# Designing a minibinder against a DUF3074 domain

A tryptophan sits in one of the target's loops, followed by an asparagine and a run of proline, leucine and valine. This largely nonpolar stretch, with neighbouring loops and strands, forms our site on a DUF3074 domain-containing protein from Orbiliaceae. The binder has 63 residues and meets it with two helices and their connecting loop.

Target sequence: MSREAQLLVSRTPKPDIPAHWSLYLPYSQSTTTQIQKQIGKLIHVVGSPLHGYSLEFKASYIPSEDSIKRIPFPLCDFKDEDVKHTECYILSNSDNESLKKVAMGTEVEGWEGLDEFERVAMTVEAPGRVKGWNPLVPTKVGDRNCQWWMSKYIDVLIKEGMLGEEVYSNLDKIPETWDQYQFQKAE

Starting binder: MSELLERMPRIAKPVLQEALRIAQRAVKRGLMDREQADFAVEEVAASLQDLSEMVKAEMEEGE

Here is the predicted structure of the unmutated complex.
């Protein structure tokens, strides 16, 4: 059985700066008529040029409960075995290099360590802070940001055979800014 | 007036750093998650950028 990986594009305060990209790996979803909230794993880097970015995994992310509007875009199927879901947690590797639980407050009983997507994410270094960064100059597409990191991460996932090469053509369709999404929607 | 525009980034950076500290405290208190905090800090940055643009426009109109 396989599920479809999605890239989530987040609304931004200014629609012409690079939007936030995050990888969403949905867990099994009921096909019955009974509606359930979609839940899955979120993998991304969070931060800014001011302090740099850090890796974050959310094991029990529910897109419908997020206060920030995110639009899903399909990437390709992934193997169920490459994603583990046993408990609710948030993991982050701040500037201290160590991955640690930052939310939920619950000791993970029976935690078996990282799944394959998380393990590969740990091999891709998040962008650091930018010395002398000028906060009055808006960020732009192409900067070393979450999109840059996500592109590197996807390259490795394809190399490892965890995602197919069709992801590249799907990425070409994904808006890099919120106003690009708005133009696409108006079509 | 160009001197003001050159100094604005140096003034704006501490403002943004303080906004980030406030947002980080809010995350620790469970009032928002990290993505909400990042969005809020980006809003502050956008406001400072808008202010910079307004000052530039007023200087150009004085021509």
């Amino acid at each position: 059985m396989s599920r479809e990986a999605q890239l989530l594009v987040s609304r931004t305060p200014k629609p012409d700066i690079p939007a936030h990209w995050s990888l969403y790996l949905p867990y099994s979803q009921s096909t019955t008529t009974q509606i359930q909230k979609q839940i899955g794993k979120l993998i991304h880097v969070v931060g800014s040029p001011l302090h740099g970015y850090s890796l974050e995994f959310k094991a029990s992310y529910i897109p419908s409960e997020d206060s920030i509007k995110r639009i899903p875009f399909p990437l390709c199927d992934f193997k169920d075995e490459d994603v583990k879901h046993t408990e609710c947690y948030i993991l982050s590797n701040s500037d201290n290099e160590s991955l640690k639980k930052v939310a939920m407050g619950t000791e993970v009983e029976g935690w078996e360590g990282l799944d394959e997507f998380e393990r590969v994410a740990m091999t891709v270094e998040a962008p650091g802070r930018v010395k002398g960064w000028n906060p009055l100059v808006p960020t732009k597409v192409g900067d070393r940001n979450c999109q840059w990191w996500m592109s590197k991460y996807i390259d490795v996932l394809i190399k490892e055979g965890m995602l197919g090469e069709e992801v590249y053509s799907n990425l070409d369709k994904i808006p890099e800014t919120w106003d690009q999404y708005q133009f696409q929607k108006a079509e | 007036m160009s001197e003001l525009l050159e100094r604005m980034p140096r003034i704006a950076k501490p403002v943004l750093q303080e906004a980030l500290r406030i947002a980080q405290r809010a995350v620790k208190r469970g009032l928002m998650d990290r993505e909400q905090a990042d969005f809020a800090v980006e809003e502050v940055a956008a406001s400072l950028q808008d202010l910079s643009e307004m000052v530039k426009a007023e200087m150009e109109e004085g021509e």

All structures here are computed, and every effect on binding is inferred from those models rather than measured. Each trial makes one or more swaps in the binder and is compared with the running best.

## Trial 1: M8L + E35F

The binder's M8, in helix 1, grazes target L136. Its E35, in helix 2, hydrogen-bonds to target H44, rests against I68 and forms a salt bridge with K58, but lies near the like-charged E56.

The pair is expected to enhance affinity and becomes the running best. L8 settles against target L136, while F35 lies against S10, H20, I68 and R70. Replacing a charge with a nonpolar side chain plausibly suits this patch, though either swap could be responsible.

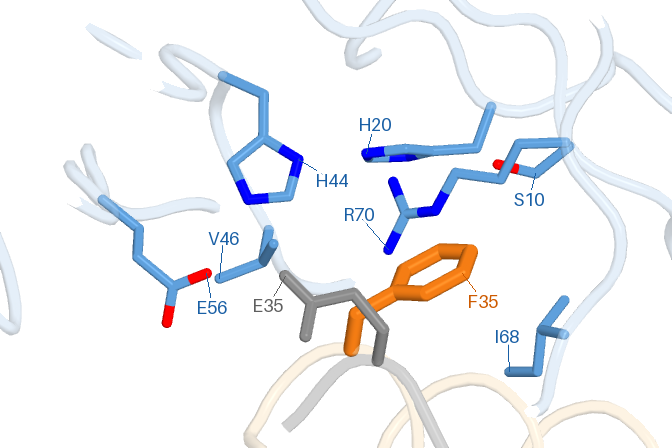
E35F among target S10, H20, H44, E56, I68 and R70, with the old side chain gray, the new one orange and target residues blue. Each close-up shows one of several predicted models, with close polar atoms joined by dashes; only those that persist from model to model count as bonds in the text.

## Trial 2: Q24D

Q24, in the binder's helix 1, has no lasting contact with the target.

The variant is predicted to bind more weakly and is dropped. D24 makes no lasting contact either, yet hydrogen bonds from binder R34 to target S54 and binder Q49 to target K14 disappear. Local contacts do not explain this, although aspartate's poor fit in helices may contribute.

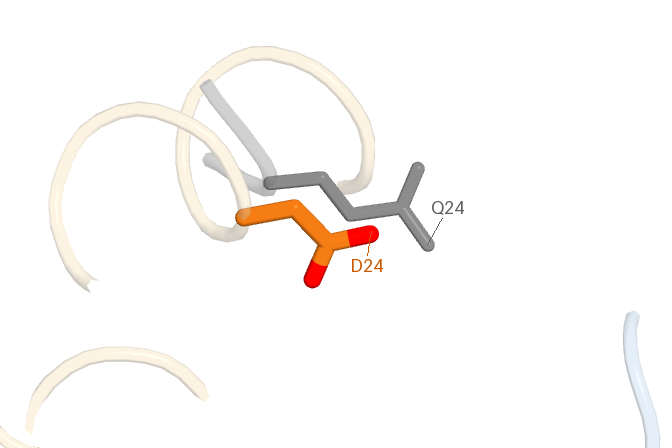
Q24D, with no target residue close enough to draw.

## Trial 3: F35L

The binder's F35 touches target S10, H20, I68 and R70.

Leucine brings a predicted gain and joins the running best. It keeps the contacts with H20 and I68, and the binder's F39 now reaches target S10. A compact nonpolar side chain may fit better here and leave its neighbour room.

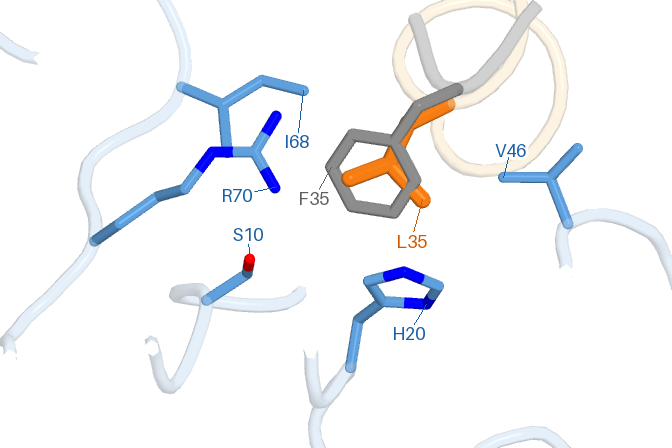
F35L beside target S10, H20, I68 and R70.

## Trial 4: L16F + Q17E + D33G

In helix 1, binder L16 rests on target W133 and P135, and Q17 on target L50. In the binder's loop, D33 forms a salt bridge with target K58, close to the like-charged D66.

Together the swaps are predicted to weaken binding greatly, so none is kept. F16 adds contact with target L50 and E17 stays against it. G33 loses the salt bridge, and binder Q36 lets go of target S67 and I68. A looser loop or crowding at position 16 could explain the result.

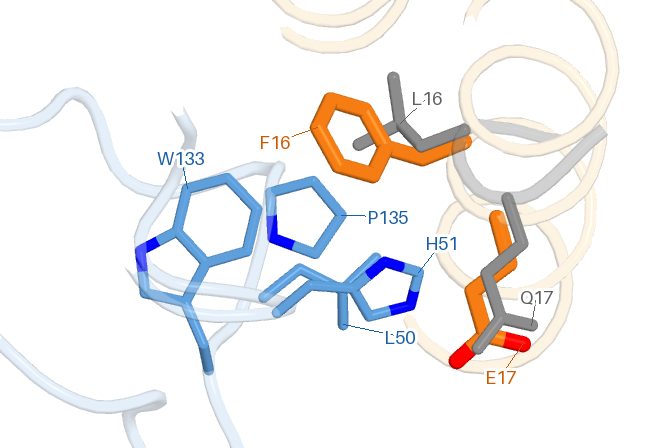
L16F and Q17E near target L50, H51, W133 and P135.

## Trial 5: K13L + E42Q + A45Q

Binder K13, in helix 1, lies against target L50. In helix 2, E42 only brushes target T12, P13 and I17, and A45 brushes P135.

This set is predicted to boost binding and is carried forward. L13 moves onto target P135, and Q42 rests on target P13. Q45 reaches target W133 and hydrogen-bonds to the backbone of P135. Uncharged side chains probably suit these proline-containing loops, and glutamine can supply both packing and a hydrogen bond. The individual contributions remain unresolved.

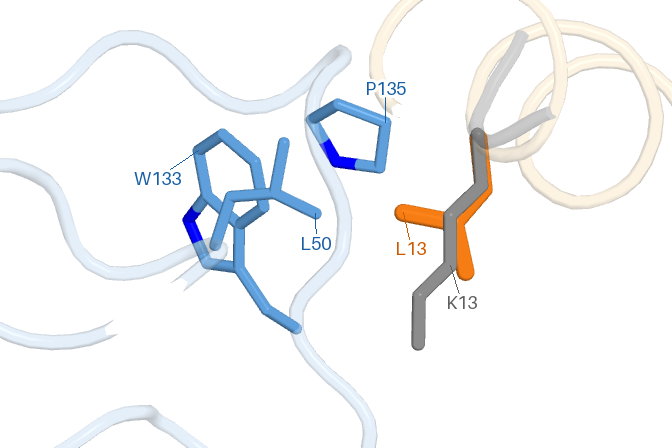
K13L with target L50, W133 and P135.

## Trial 6: D38N + F39A

In helix 2, binder D38 touches target G47 and hydrogen-bonds to its backbone. F39 spreads across target S10, R11, T12, P13, H20 and I68.

The result is a predicted loss, and both swaps are discarded. N38 preserves the hydrogen bond and adds target V46, whereas A39 retains only a glancing contact with P13. Removing the ring is a likely cost, but losing the charge at 38 may also matter.

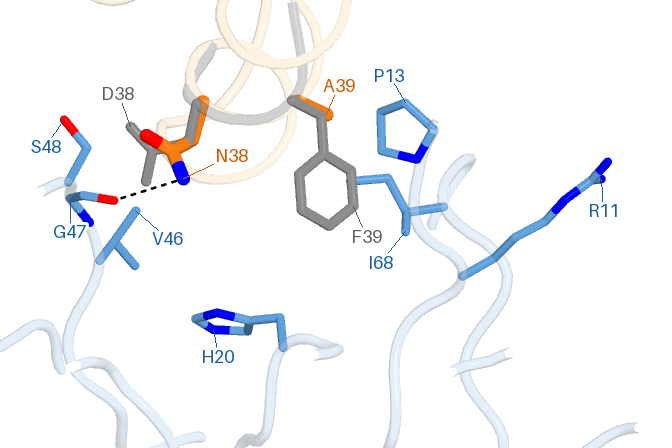
F39A and D38N near target R11, P13, H20, V46, G47 and I68.

## Trial 7: E18A

The binder's E18, in helix 1, has no steady partner on the target.

Predicted affinity is essentially unchanged, and E18 stays. Alanine finds no partner either, as expected for a position outside the interface.

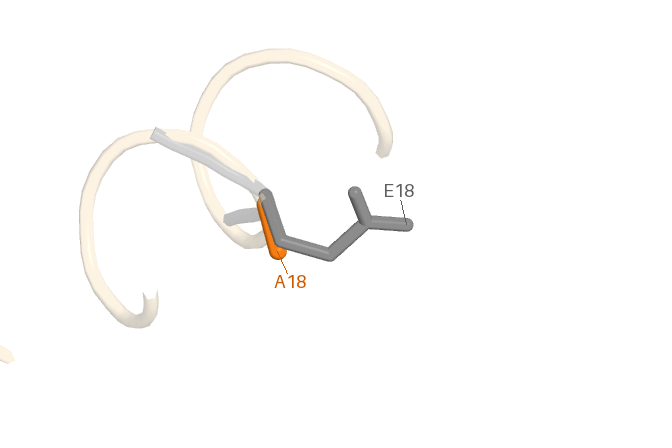
E18A, with no target residue within drawing range.

## Trial 8: Q17E + R34S + A46L

Binder Q17 touches target L50. In helix 2, R34 lies along target V46 and E56, and A46 meets target K14.

The variant is predicted to bind about as tightly as the running best, which stands. E17 adds a hydrogen bond to target H51, S34 hydrogen-bonds to E56, and L46 remains against K14. These positions may be tolerant, or gains and losses may cancel.

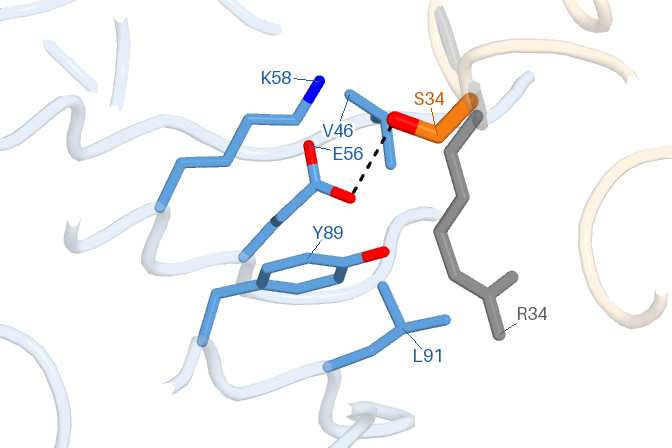
R34S near target V46, E56 and K58.

## Trial 9: Q17E + L20S

Both positions lie in helix 1, where binder Q17 contacts target L50 and binder L20 contacts target L50 and H51.

No clear change in affinity is predicted, and neither swap is adopted. E17 still touches L50, while S20 trades nonpolar packing for a hydrogen bond to H51, perhaps an even exchange. Q17E has now appeared in two neutral combinations, making it a less likely cause of the loss in trial 4.

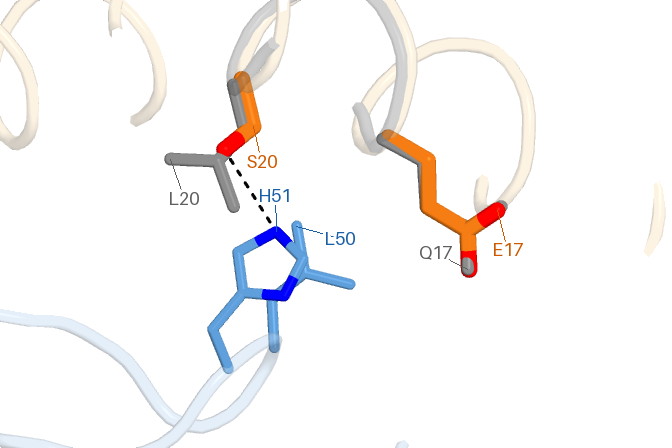
L20S and Q17E beside target L50 and H51.

## Trial 10: L35Y

The binder's L35 sits against target H20 and I68.

Tyrosine is expected to reduce affinity, so leucine remains. Y35 keeps those contacts and hydrogen-bonds to the backbone of target R11, but binder F39 loses S10, H20 and I68. As with phenylalanine, a ring at 35 seems to compete with its neighbour for space. A new hydrogen bond need not pay for disturbed packing.

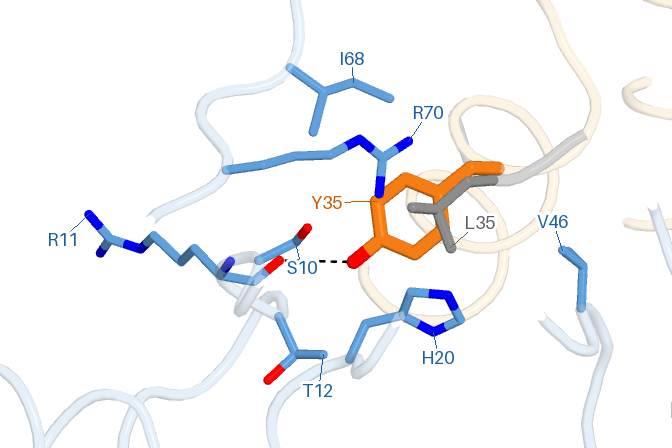
L35Y among target S10, R11, H20 and I68.

## Trial 11: A57K

A57, late in the binder's helix 2, makes no steady contact with the target.

The swap leaves predicted binding much as it was and is not kept. Lysine also finds no partner, so its charge probably has little to act on.

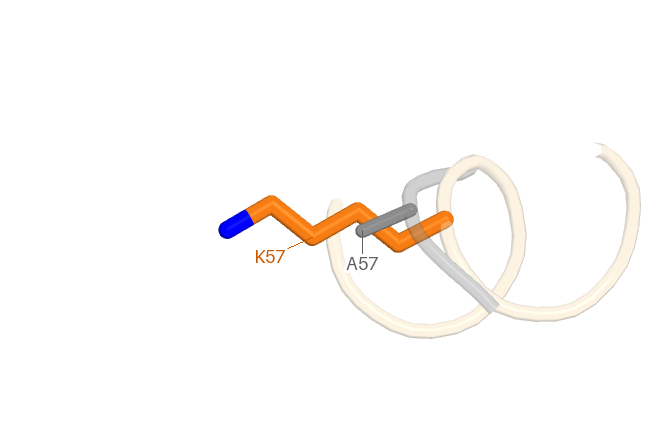
A57K, with no target residue near enough to show.

## Trial 12: P9I

Binder P9, in helix 1, rests against target N134 and L136.

Affinity is expected to stay about level, and proline is retained. I9 keeps only the L136 contact, suggesting that either nonpolar side chain serves here.

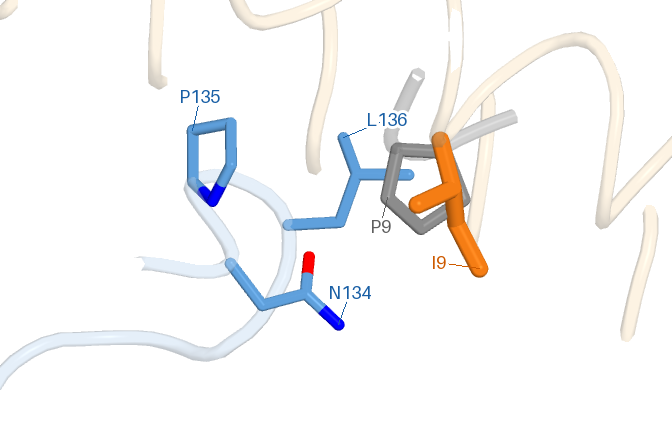
P9I beside target N134, P135 and L136.

## Trial 13: D33S + A46R + L48G

The binder's loop residue D33 pairs with target K58. In helix 2, A46 touches target K14 and L48 grazes L136.

A large predicted loss follows, and the set is rejected. The model cannot place the binder reliably, so new contacts cannot be read. Chemistry offers several suspects: serine gives up the salt bridge, arginine brings positive charge toward target K14, and glycine may destabilize the helix. Both large predicted losses so far remove D33, though always alongside other swaps.

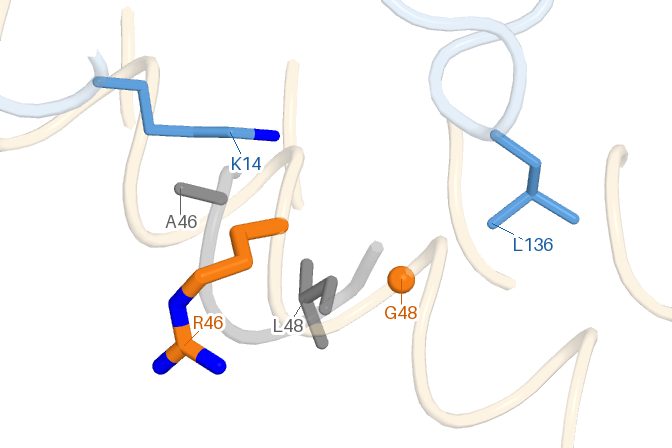
A46R and L48G with target K14 and L136.

## Trial 14: F39H

Binder F39 covers target S10 through P13, along with H20 and I68.

With histidine, predicted binding is about the same, and phenylalanine stays. H39 holds only P13 and I68. Set beside the alanine variant, this suggests that a ring bridging those residues may be enough.

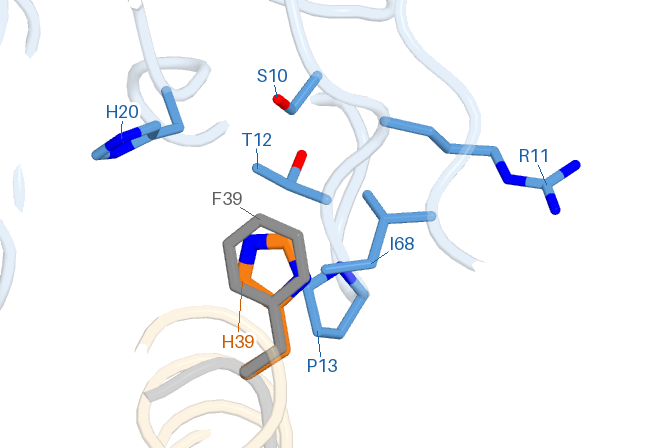
F39H among target S10, R11, T12, P13, H20 and I68.

## Trial 15: L16W + D38S

Binder L16 lies on target W133 and P135, while D38 hydrogen-bonds to the backbone of target G47.

These swaps are predicted to diminish binding and are set aside. W16 adds contact with target L50, but S38 loses the hydrogen bond and only skims V46 and G47. Either crowding at 16 or the loss of aspartate at 38 could be responsible.

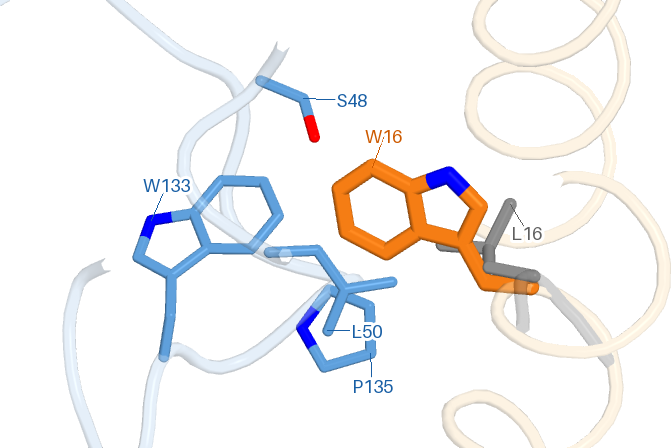
L16W near target S48, L50, W133 and P135.

## Trial 16: Q36E

In helix 2, binder Q36 hydrogen-bonds to target S67 and leans on I68.

The predicted effect is negligible, so glutamine remains. E36 keeps both interactions, suggesting that shape and hydrogen bonding count for more here than charge.

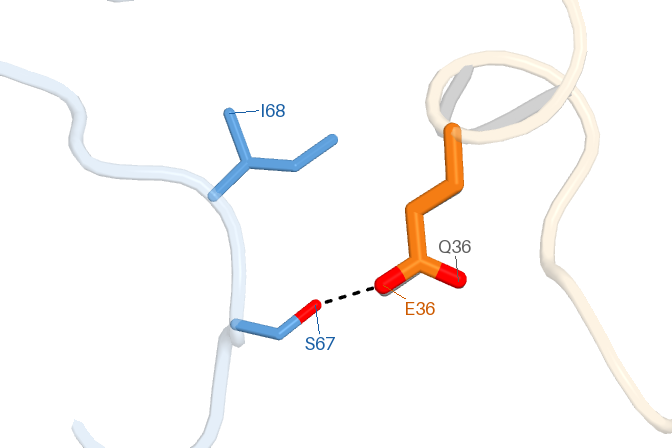
Q36E beside target S67 and I68.

## The resulting design

The overall best comes from trial 5 and carries M8L + K13L + E35L + E42Q + A45Q. It is predicted to bind far more tightly than the starting binder, and its interface is modelled with confidence.

Final binder: MSELLERLPRIALPVLQEALRIAQRAVKRGLMDRLQADFAVQEVQASLQDLSEMVKAEMEEGE

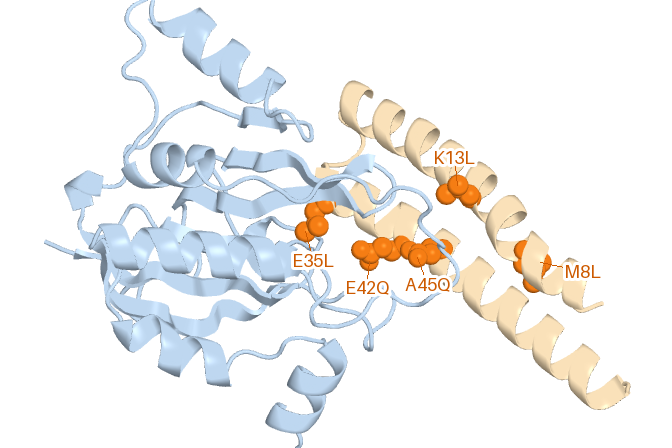
The final complex, with the target pale blue, the binder pale orange and side chains that differ from the start as orange spheres.

## What this target wants

Against target H20, I68 and P13, the predictions favor a compact nonpolar residue at binder position 35 and a ring at 39. Leucine at 35 has the clearest support, outperforming both phenylalanine and tyrosine in single swaps.

Around target W133, P135 and L136, they favor modest nonpolar side chains at binder positions 9, 13 and 16, with glutamines at 45 and 49 bonding to the P135 backbone. L13 and Q45 arrive together with Q42, so their support is shared.

The predictions also favor keeping binder D33 opposite target K58, D38 against the G47 backbone and leucine at 16, although all are changed only in combinations. Binder positions 17, 18, 36 and 57 appear tolerant of the swaps tried. They argue against rings at 35 and aspartate at 24 and, less certainly, against bulky rings at 16, alanine at 39, arginine at 46 and glycine at 48.